Mutating a minibinder against a response regulator

The starting design was a 67-residue helical minibinder that lay with its second and third helices against the target, a response regulator.

Target sequence: MPVPALKTIILVEDDLDIQEIGVMSLEDIGEFEVTPCSSGQEALDKAPLVSPDLILLDVMMPGMDGPTTLQRLRQMPETINIPVIFLTAKSQPHEVAEYIRLGAIDVISKPFDPVELCEKIEAIWKHHHD

Starting design: SEEEEEFVEEAMELYREFREELGNLSDKNKRELRKRIMYLAHEKLPDYDTKVKVFLEVIRIIDAMEQ

Predicted structure:
């Protein structure tokens, strides 16, 4: 089966410098359309309107964390099927297994190299649709 | 550090080359320039924190010069 095109991404990241370089990596190298969000609540507000192909979701955020944000995204019909990749400093095998059990399609370790980010996303996307 | 200074000099030289060849930088040309600088940072700078800090500093300088 053909792998669907990946075009639009929401990036949820509360650290503005990490967010800025993530957006530049995704837009400039990956040529994706990127909507940045600085909080879980902003992601909940924007995702139904944007209807992205993929959400990159930071795990550790003040207030509403990534797992809680994912749980809420799965409660709305507009966003229930949108693939989610967690961004996490905790990437031991048992931690990754827990994030997959929560409904993410994979994780990307923080810190991530801006040059390598798009390659990791494309590999995950291809694997998810195989 | 010497690695940071060398990166900044090379990035600014790349910026000047873009200006000489293309004139005013369109949004597309600015994106291509940022991409080239991102690859340069990956190649020249030793660790993630240095890459993020120094890359963003250079981009902010270039943005200010393009006002």
């Amino acid at each position: 089966m053909p792998v669907p095109a990946l075009k639009t991404i929401i990036l949820v990241e509360d650290d503005l410098d990490i967010q800025e370089i993530g957006v530049m990596s995704l837009e400039d190298i990956g040529e994706f359309e990127v909507t940045p969000c600085s909080s879980g609540q902003e992601a909940l507000d924007k995702a139904p309107l944007v209807s992205p192909d993929l959400i990159l979701l930071d795990v550790m955020m003040p207030g509403m964390d990534g797992p809680t944000t994912l749980q809420r995204l799965r409660q709305m019909p507009e966003t229930i099927n949108i693939p989610v990749i967690f961004l996490t400093a905790k990437s031991q095998p048992h931690e990754v297994a827990e994030y997959i059990r929560l409904g993410a399609i994979d994780v990307i370790s923080k810190p991530f190299d801006p040059v390598e980010l798009c390659e990791k996303i494309e590999a995950i996307w291809k694997h998810h649709h195989d | 550090s010497e690695e940071e200074e060398e990166f900044v000099e090379e990035a600014m030289e790349l910026y000047r080359e873009f200006r000489e060849e293309l004139g005013n930088l369109s949004d597309k040309n600015k994106r291509e320039l940022r991409k080239r600088i991102m690859y340069l940072a990956h190649e020249k700078l030793p660790d993630y924190d240095t890459k993020v800090k120094v890359f963003l500093e250079v981009i902010r300088i270039i943005d200010a010069m393009e006002q």

Binder M38, Y39, V52 and F55 covered a hydrophobic patch formed by target I21, M24, I29, P114 and V115. Around it, binder R34, K51 and R60 formed salt bridges with acidic target residues. Every structure and binding effect described here was computed, not measured. Each design was made from the running best, and mutations were carried forward only where stated.

L56R replaced a leucine in binder helix 3 that rested against target D17 and E20. The sequence containing it was predicted to bind more loosely than the starting design. No reliable pose emerged, so contacts could not explain the loss, but nearby acids were apparently not enough to make arginine suitable.

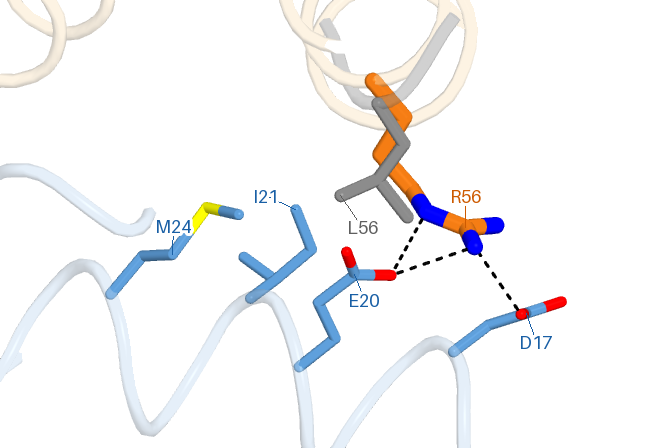
L56R, with the old side chain in gray, the new one in orange, and target D17, E20, I21 and M24 in blue. In every panel, a dashed line is a polar contact in that particular model; the description keeps to bonds found in a majority of the models.

E3A removed a helix 1 glutamate that had no stable contact with the target. The binder showed parity in predicted affinity with the running best. Alanine also stayed clear of the target.

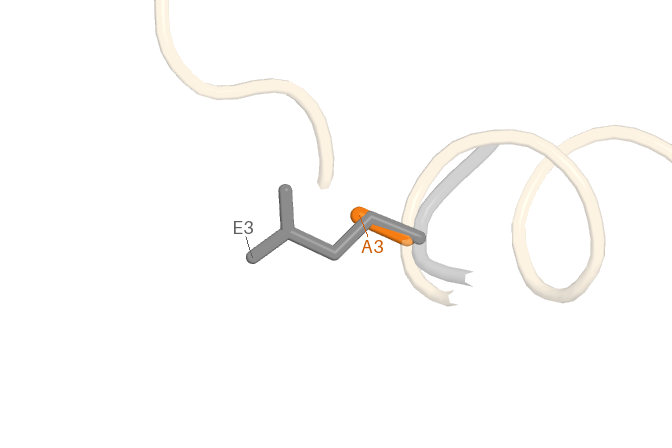
E3A, with no target residue near enough to draw.

V54N put a polar amide in place of a helix 3 valine outside the interface. If tested, it would be expected to come out level with the running best. The asparagine formed no lasting target contact either.

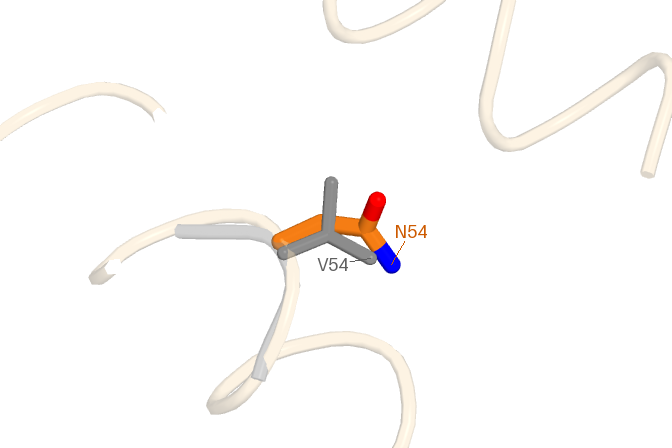
V54N, with no target residue in drawing range.

F55R exchanged the helix 3 ring lying on target I21 and M24 for a charged side chain. Introducing it gave looser modelled binding. Arginine touched I21 and P114 but not M24, and binder L56 picked up I21. Placing a charge on this hydrophobic patch probably cost more than the new contacts returned.

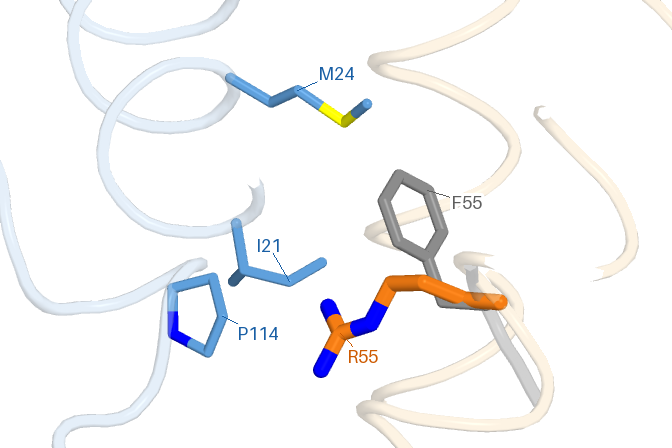
F55R beside target I21, M24 and P114.

M38V shortened a helix 2 methionine that reached target M24, S25, I29 and P114. Its computed effect was strongly unfavorable for binding. The binder could not be placed with confidence. A short, beta-branched valine may fail to span the patch, and it also suits a helix less well.

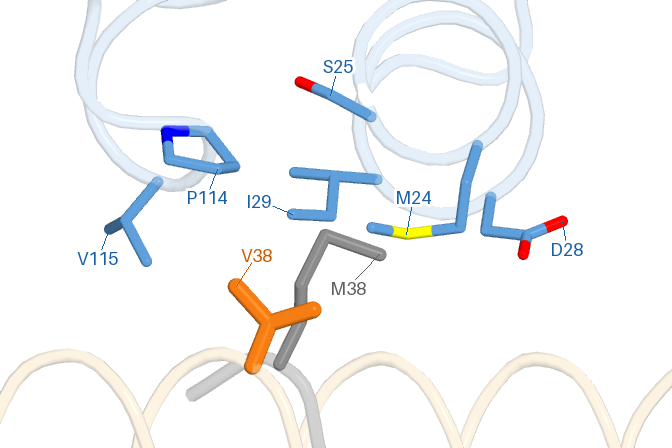
M38V among target M24, S25, I29 and P114.

R31K swapped one basic residue for another where helix 2 met target D28. The binder was predicted to hold on about as tightly as the running best. Lysine kept the D28 contact, suggesting that either long, positive side chain could serve.

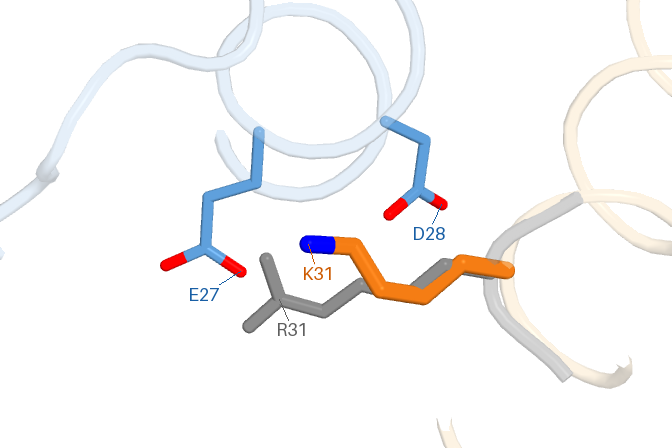
R31K beside target E27 and D28.

L56Y and R60S together altered the helix 3 leucine touching target D17 and E20 and the arginine salt-bridged to both. This sequence was predicted to bind far more loosely. Its pose was uncertain. Crowding by tyrosine and removal of the salt bridges were both plausible causes and could not be separated.

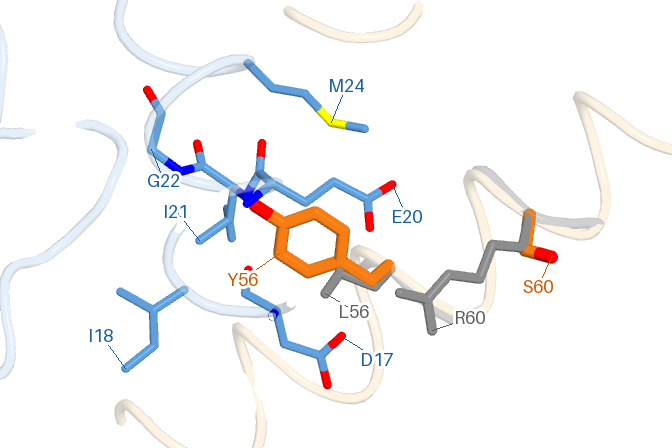
L56Y and R60S, laid onto the earlier design's pose, near target D17, E20, I21 and M24.

R31Y placed an aromatic ring where the binder's arginine lay against target D28. The design showed a large loss in predicted affinity. No dependable pose was found. Since lysine had been tolerated, this acidic edge of the target probably preferred a flexible, positive partner.

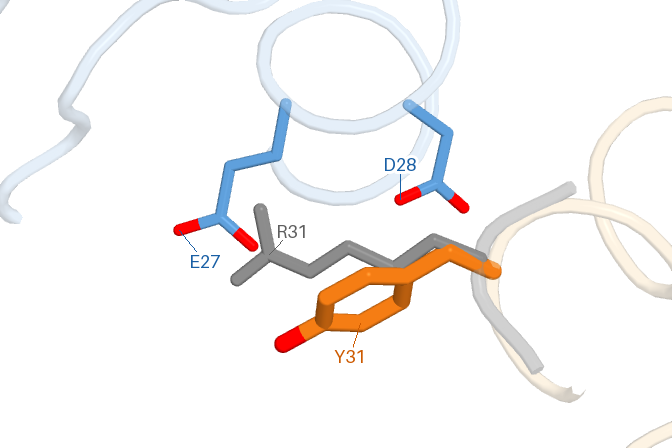
R31Y beside target E27 and D28.

Y48F removed the hydroxyl from a helix 3 tyrosine that sat on target loop residues P111 and F112. The design came out ahead of the running best in the prediction. Phenylalanine kept both contacts and added I18 and P114, while binder V52 gained target D17 and binder H42 lost target E116. Without its polar tip, the ring probably settled more easily among the nonpolar side chains. Y48F was carried forward.

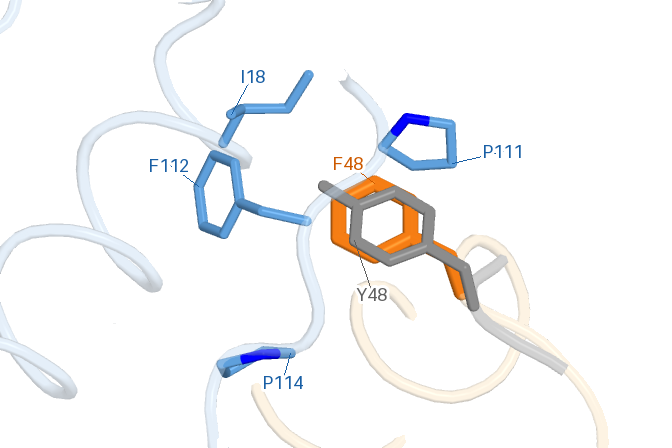
Y48F among target I18, P111, F112 and P114.

L14I changed the branching of a helix 1 residue that did not engage the target. Modelled binding held steady. Isoleucine likewise remained outside the interface.

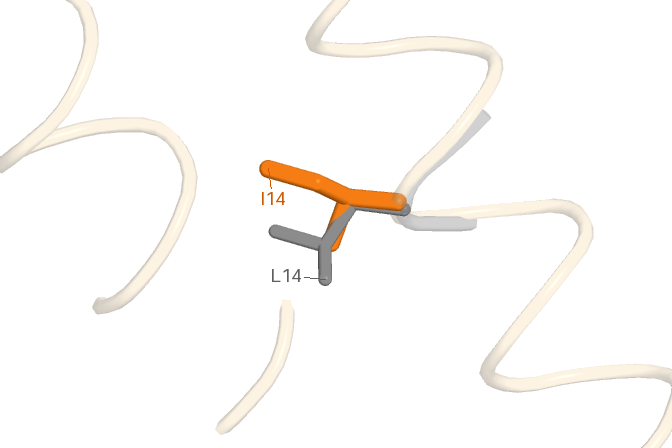
L14I, with no target residue close enough to show.

E9R and E21K reversed two charges on binder helix 1, neither in steady contact with the target. Their joint computed effect was favorable for binding. The new residues also lay off the interface, so contacts did not explain the gain. A less negative binder may have suited the acidic target at longer range, although neither mutation could be credited alone. Both joined Y48F in the running best.

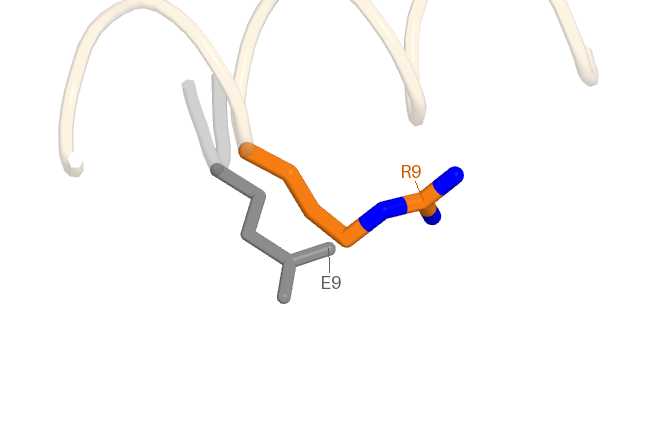
E9R, with no target residue near enough to draw.

M38L and F48H changed the binder methionine on target M24, S25, I29 and P114 and the phenylalanine on I18, P111 and F112. The binder was predicted to hold on far more loosely than the running best. Leucine touched I21, I29 and P114 but missed M24 and S25. Histidine kept P111 and hydrogen-bonded to the F112 backbone but lost I18. Poorer hydrophobic fit at either position could have been responsible.

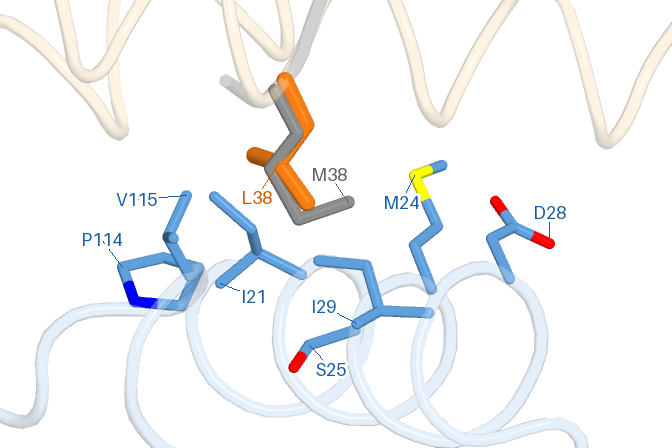
M38L among target I21, M24, S25, I29 and P114.

K30M replaced a helix 2 lysine that had no persistent target contact. The resulting sequence was predicted to bind with essentially unchanged tightness. Methionine found no partner, and new contacts from binder H42 to target D113 and E116 brought no evident benefit.

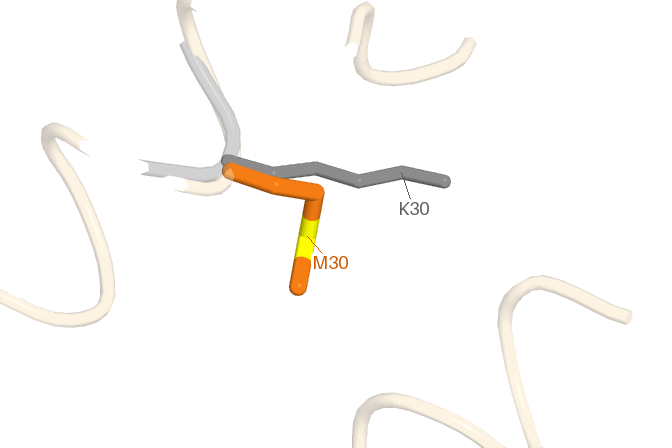
K30M, with no target residue in drawing range.

F48Y restored the hydroxyl on the ring touching target I18, P111 and F112, while E66M changed a helix 3 glutamate outside the interface. Predicted affinity fell far below that of the running best. Tyrosine lost I18, and methionine made no stable contact. The loss agreed with the earlier preference for phenylalanine, though E66M may have added to it.

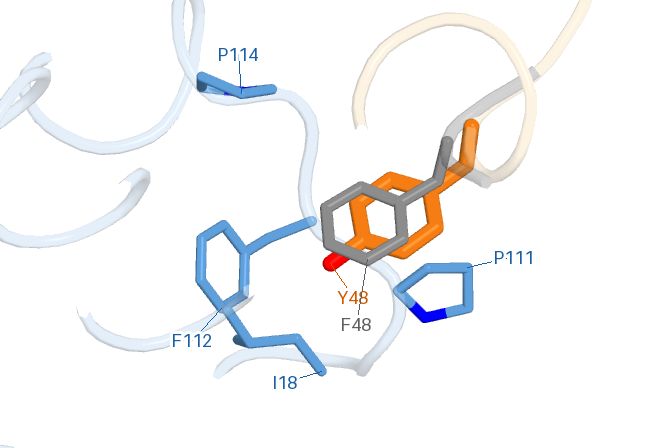
F48Y among target I18, P111, F112 and P114.

K51L put leucine in place of the helix 3 lysine that formed a salt bridge with target D113. If tested, it would be expected to come out ahead of the running best. Leucine rested on target P114, and binder H42 gained packing against D113, while binder M38 lost target M24, S25 and I29. Extending the hydrophobic face was probably worth more than a salt bridge competing with water. K51L was carried forward.

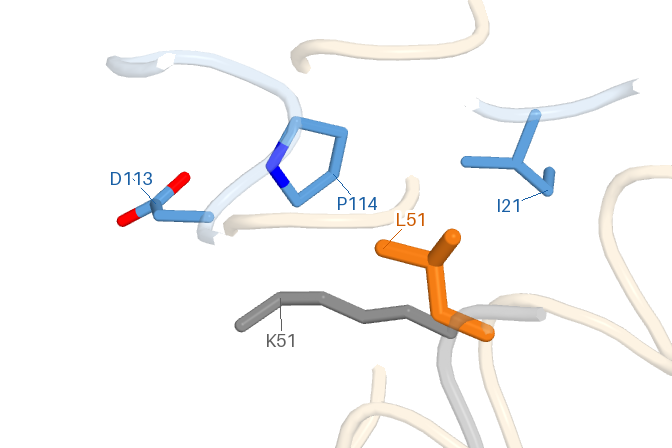
K51L beside target I21, D113 and P114.

D27E lengthened a helix 2 acid lying off the interface, and F48Y added a hydroxyl to the ring now touching target I18, P111 and P114. Introducing the pair gave looser modelled binding. Binder E27 found no partner, and tyrosine again lost I18. Binder M38 regained target M24 and S25, but binder H42 and V52 lost packing on D113 and D17, respectively. The hydroxyl was the likelier cause, given the earlier result for Y48F alone.

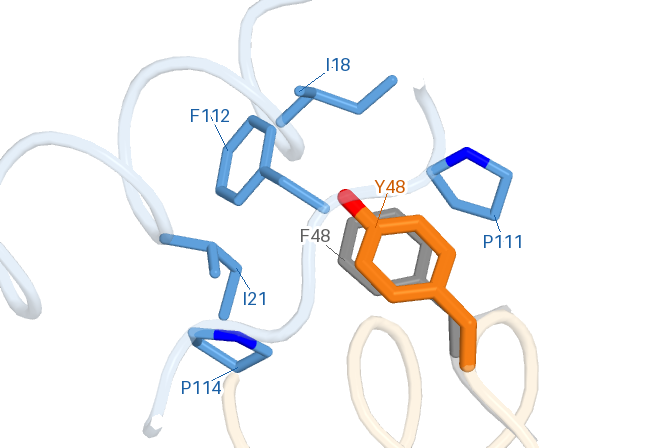
F48Y among target I18, I21, P111, F112 and P114.

M38W enlarged the binder methionine, which by then touched target I21 and P114. Its computed effect was strongly unfavorable for binding. Tryptophan added M24, S25, D28 and I29, with a hydrogen bond to D28. Binder K35 gained a salt bridge to target E31, and binder L51 reached I21. However, binder R34, H42 and F55 lost packing on M24, D113 and I21, respectively. The bulky ring probably made its contacts at the expense of its neighbors' fit.

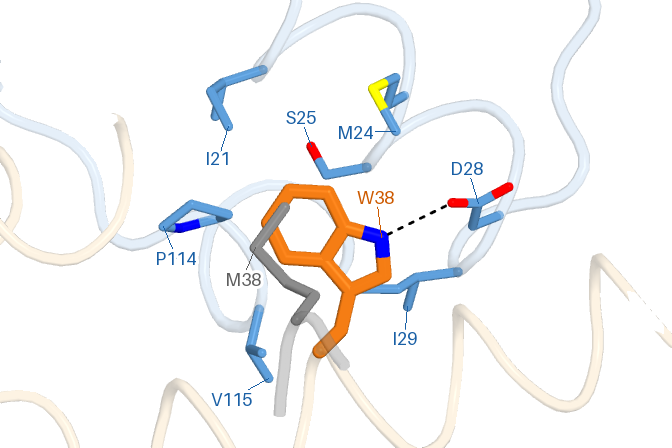
M38W among target I21, M24, S25, D28, I29 and P114.

K35F replaced a helix 2 lysine lying along target D28 and I29, and F48A removed the ring on I18, P111 and P114. The binder was predicted to hold on far more loosely than the running best. F35 kept only I29, and A48 touched P111 and D113. Other contacts shifted, with binder V52 losing target D17 and binder L56 losing target M24. Uncovering I18 and removing a positive charge near D28 may both have contributed.

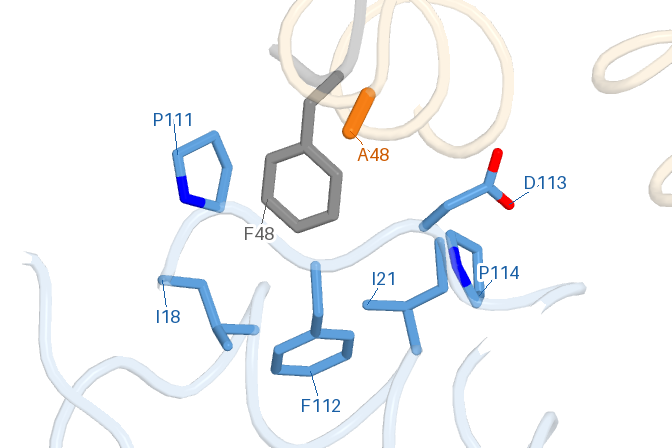
F48A among target I18, P111, D113 and P114.

H42E replaced the helix 2 histidine that hydrogen-bonded to target D113 and touched V115, while L56G removed the side chain spanning target D17, E20, I21 and M24. This sequence was predicted to bind far more loosely. Glutamate kept V115 but set a negative charge beside D113, and glycine made no lasting contact. Repulsion, lost packing or a less stable helix could each have outweighed the contacts gained by binder M38 and L51.

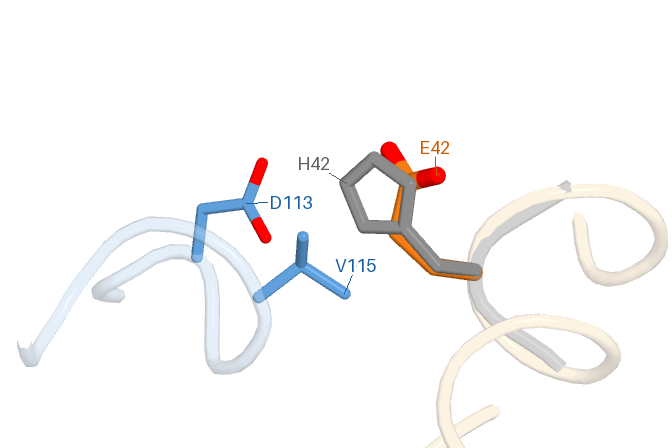
H42E beside target D113 and V115.

The best design overall carried E9R, E21K, Y48F and K51L. It was predicted to bind far better than the starting design, and its interface was modelled with confidence.

Final design: SEEEEEFVREAMELYREFREKLGNLSDKNKRELRKRIMYLAHEKLPDFDTLVKVFLEVIRIIDAMEQ

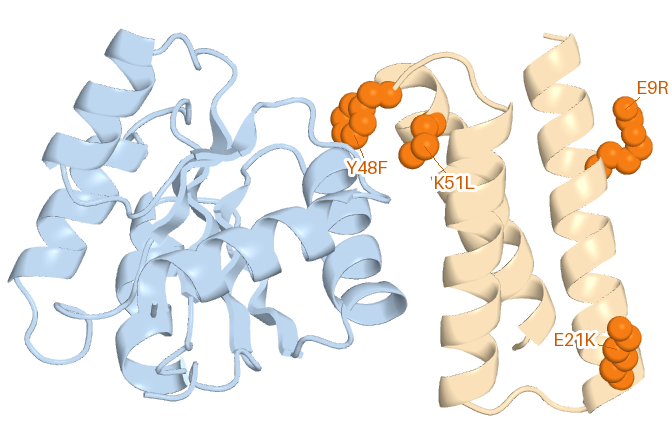
The final complex, with the target in pale blue, the binder in pale orange and the side chains that differ from the start as orange spheres.

The predictions favored a closely fitted hydrophobic center. On the binder, this meant phenylalanine at 48 against target I18, P111 and P114, leucine at 51 on P114, and V52, F55 and L56 over the surface around I21 and M24. At 38, flexible methionine did better than either a short branched side chain or a bulky ring.

At the rim, they favored partners for the target's acids: arginine or lysine at binder position 31 near D28, and histidine at 42 beside D113, together with the salt bridges from binder R34 to D28 and from R60 to D17 and E20. Support for H42 and R60 came only from paired mutations, and R34 and V52 were never varied. A more positive helix 1 also appeared to help. The predictions argued against arginine at 55 or 56, tyrosine at 31 or 48 and, less certainly, a small or polar residue at 48 or an acid facing target D113.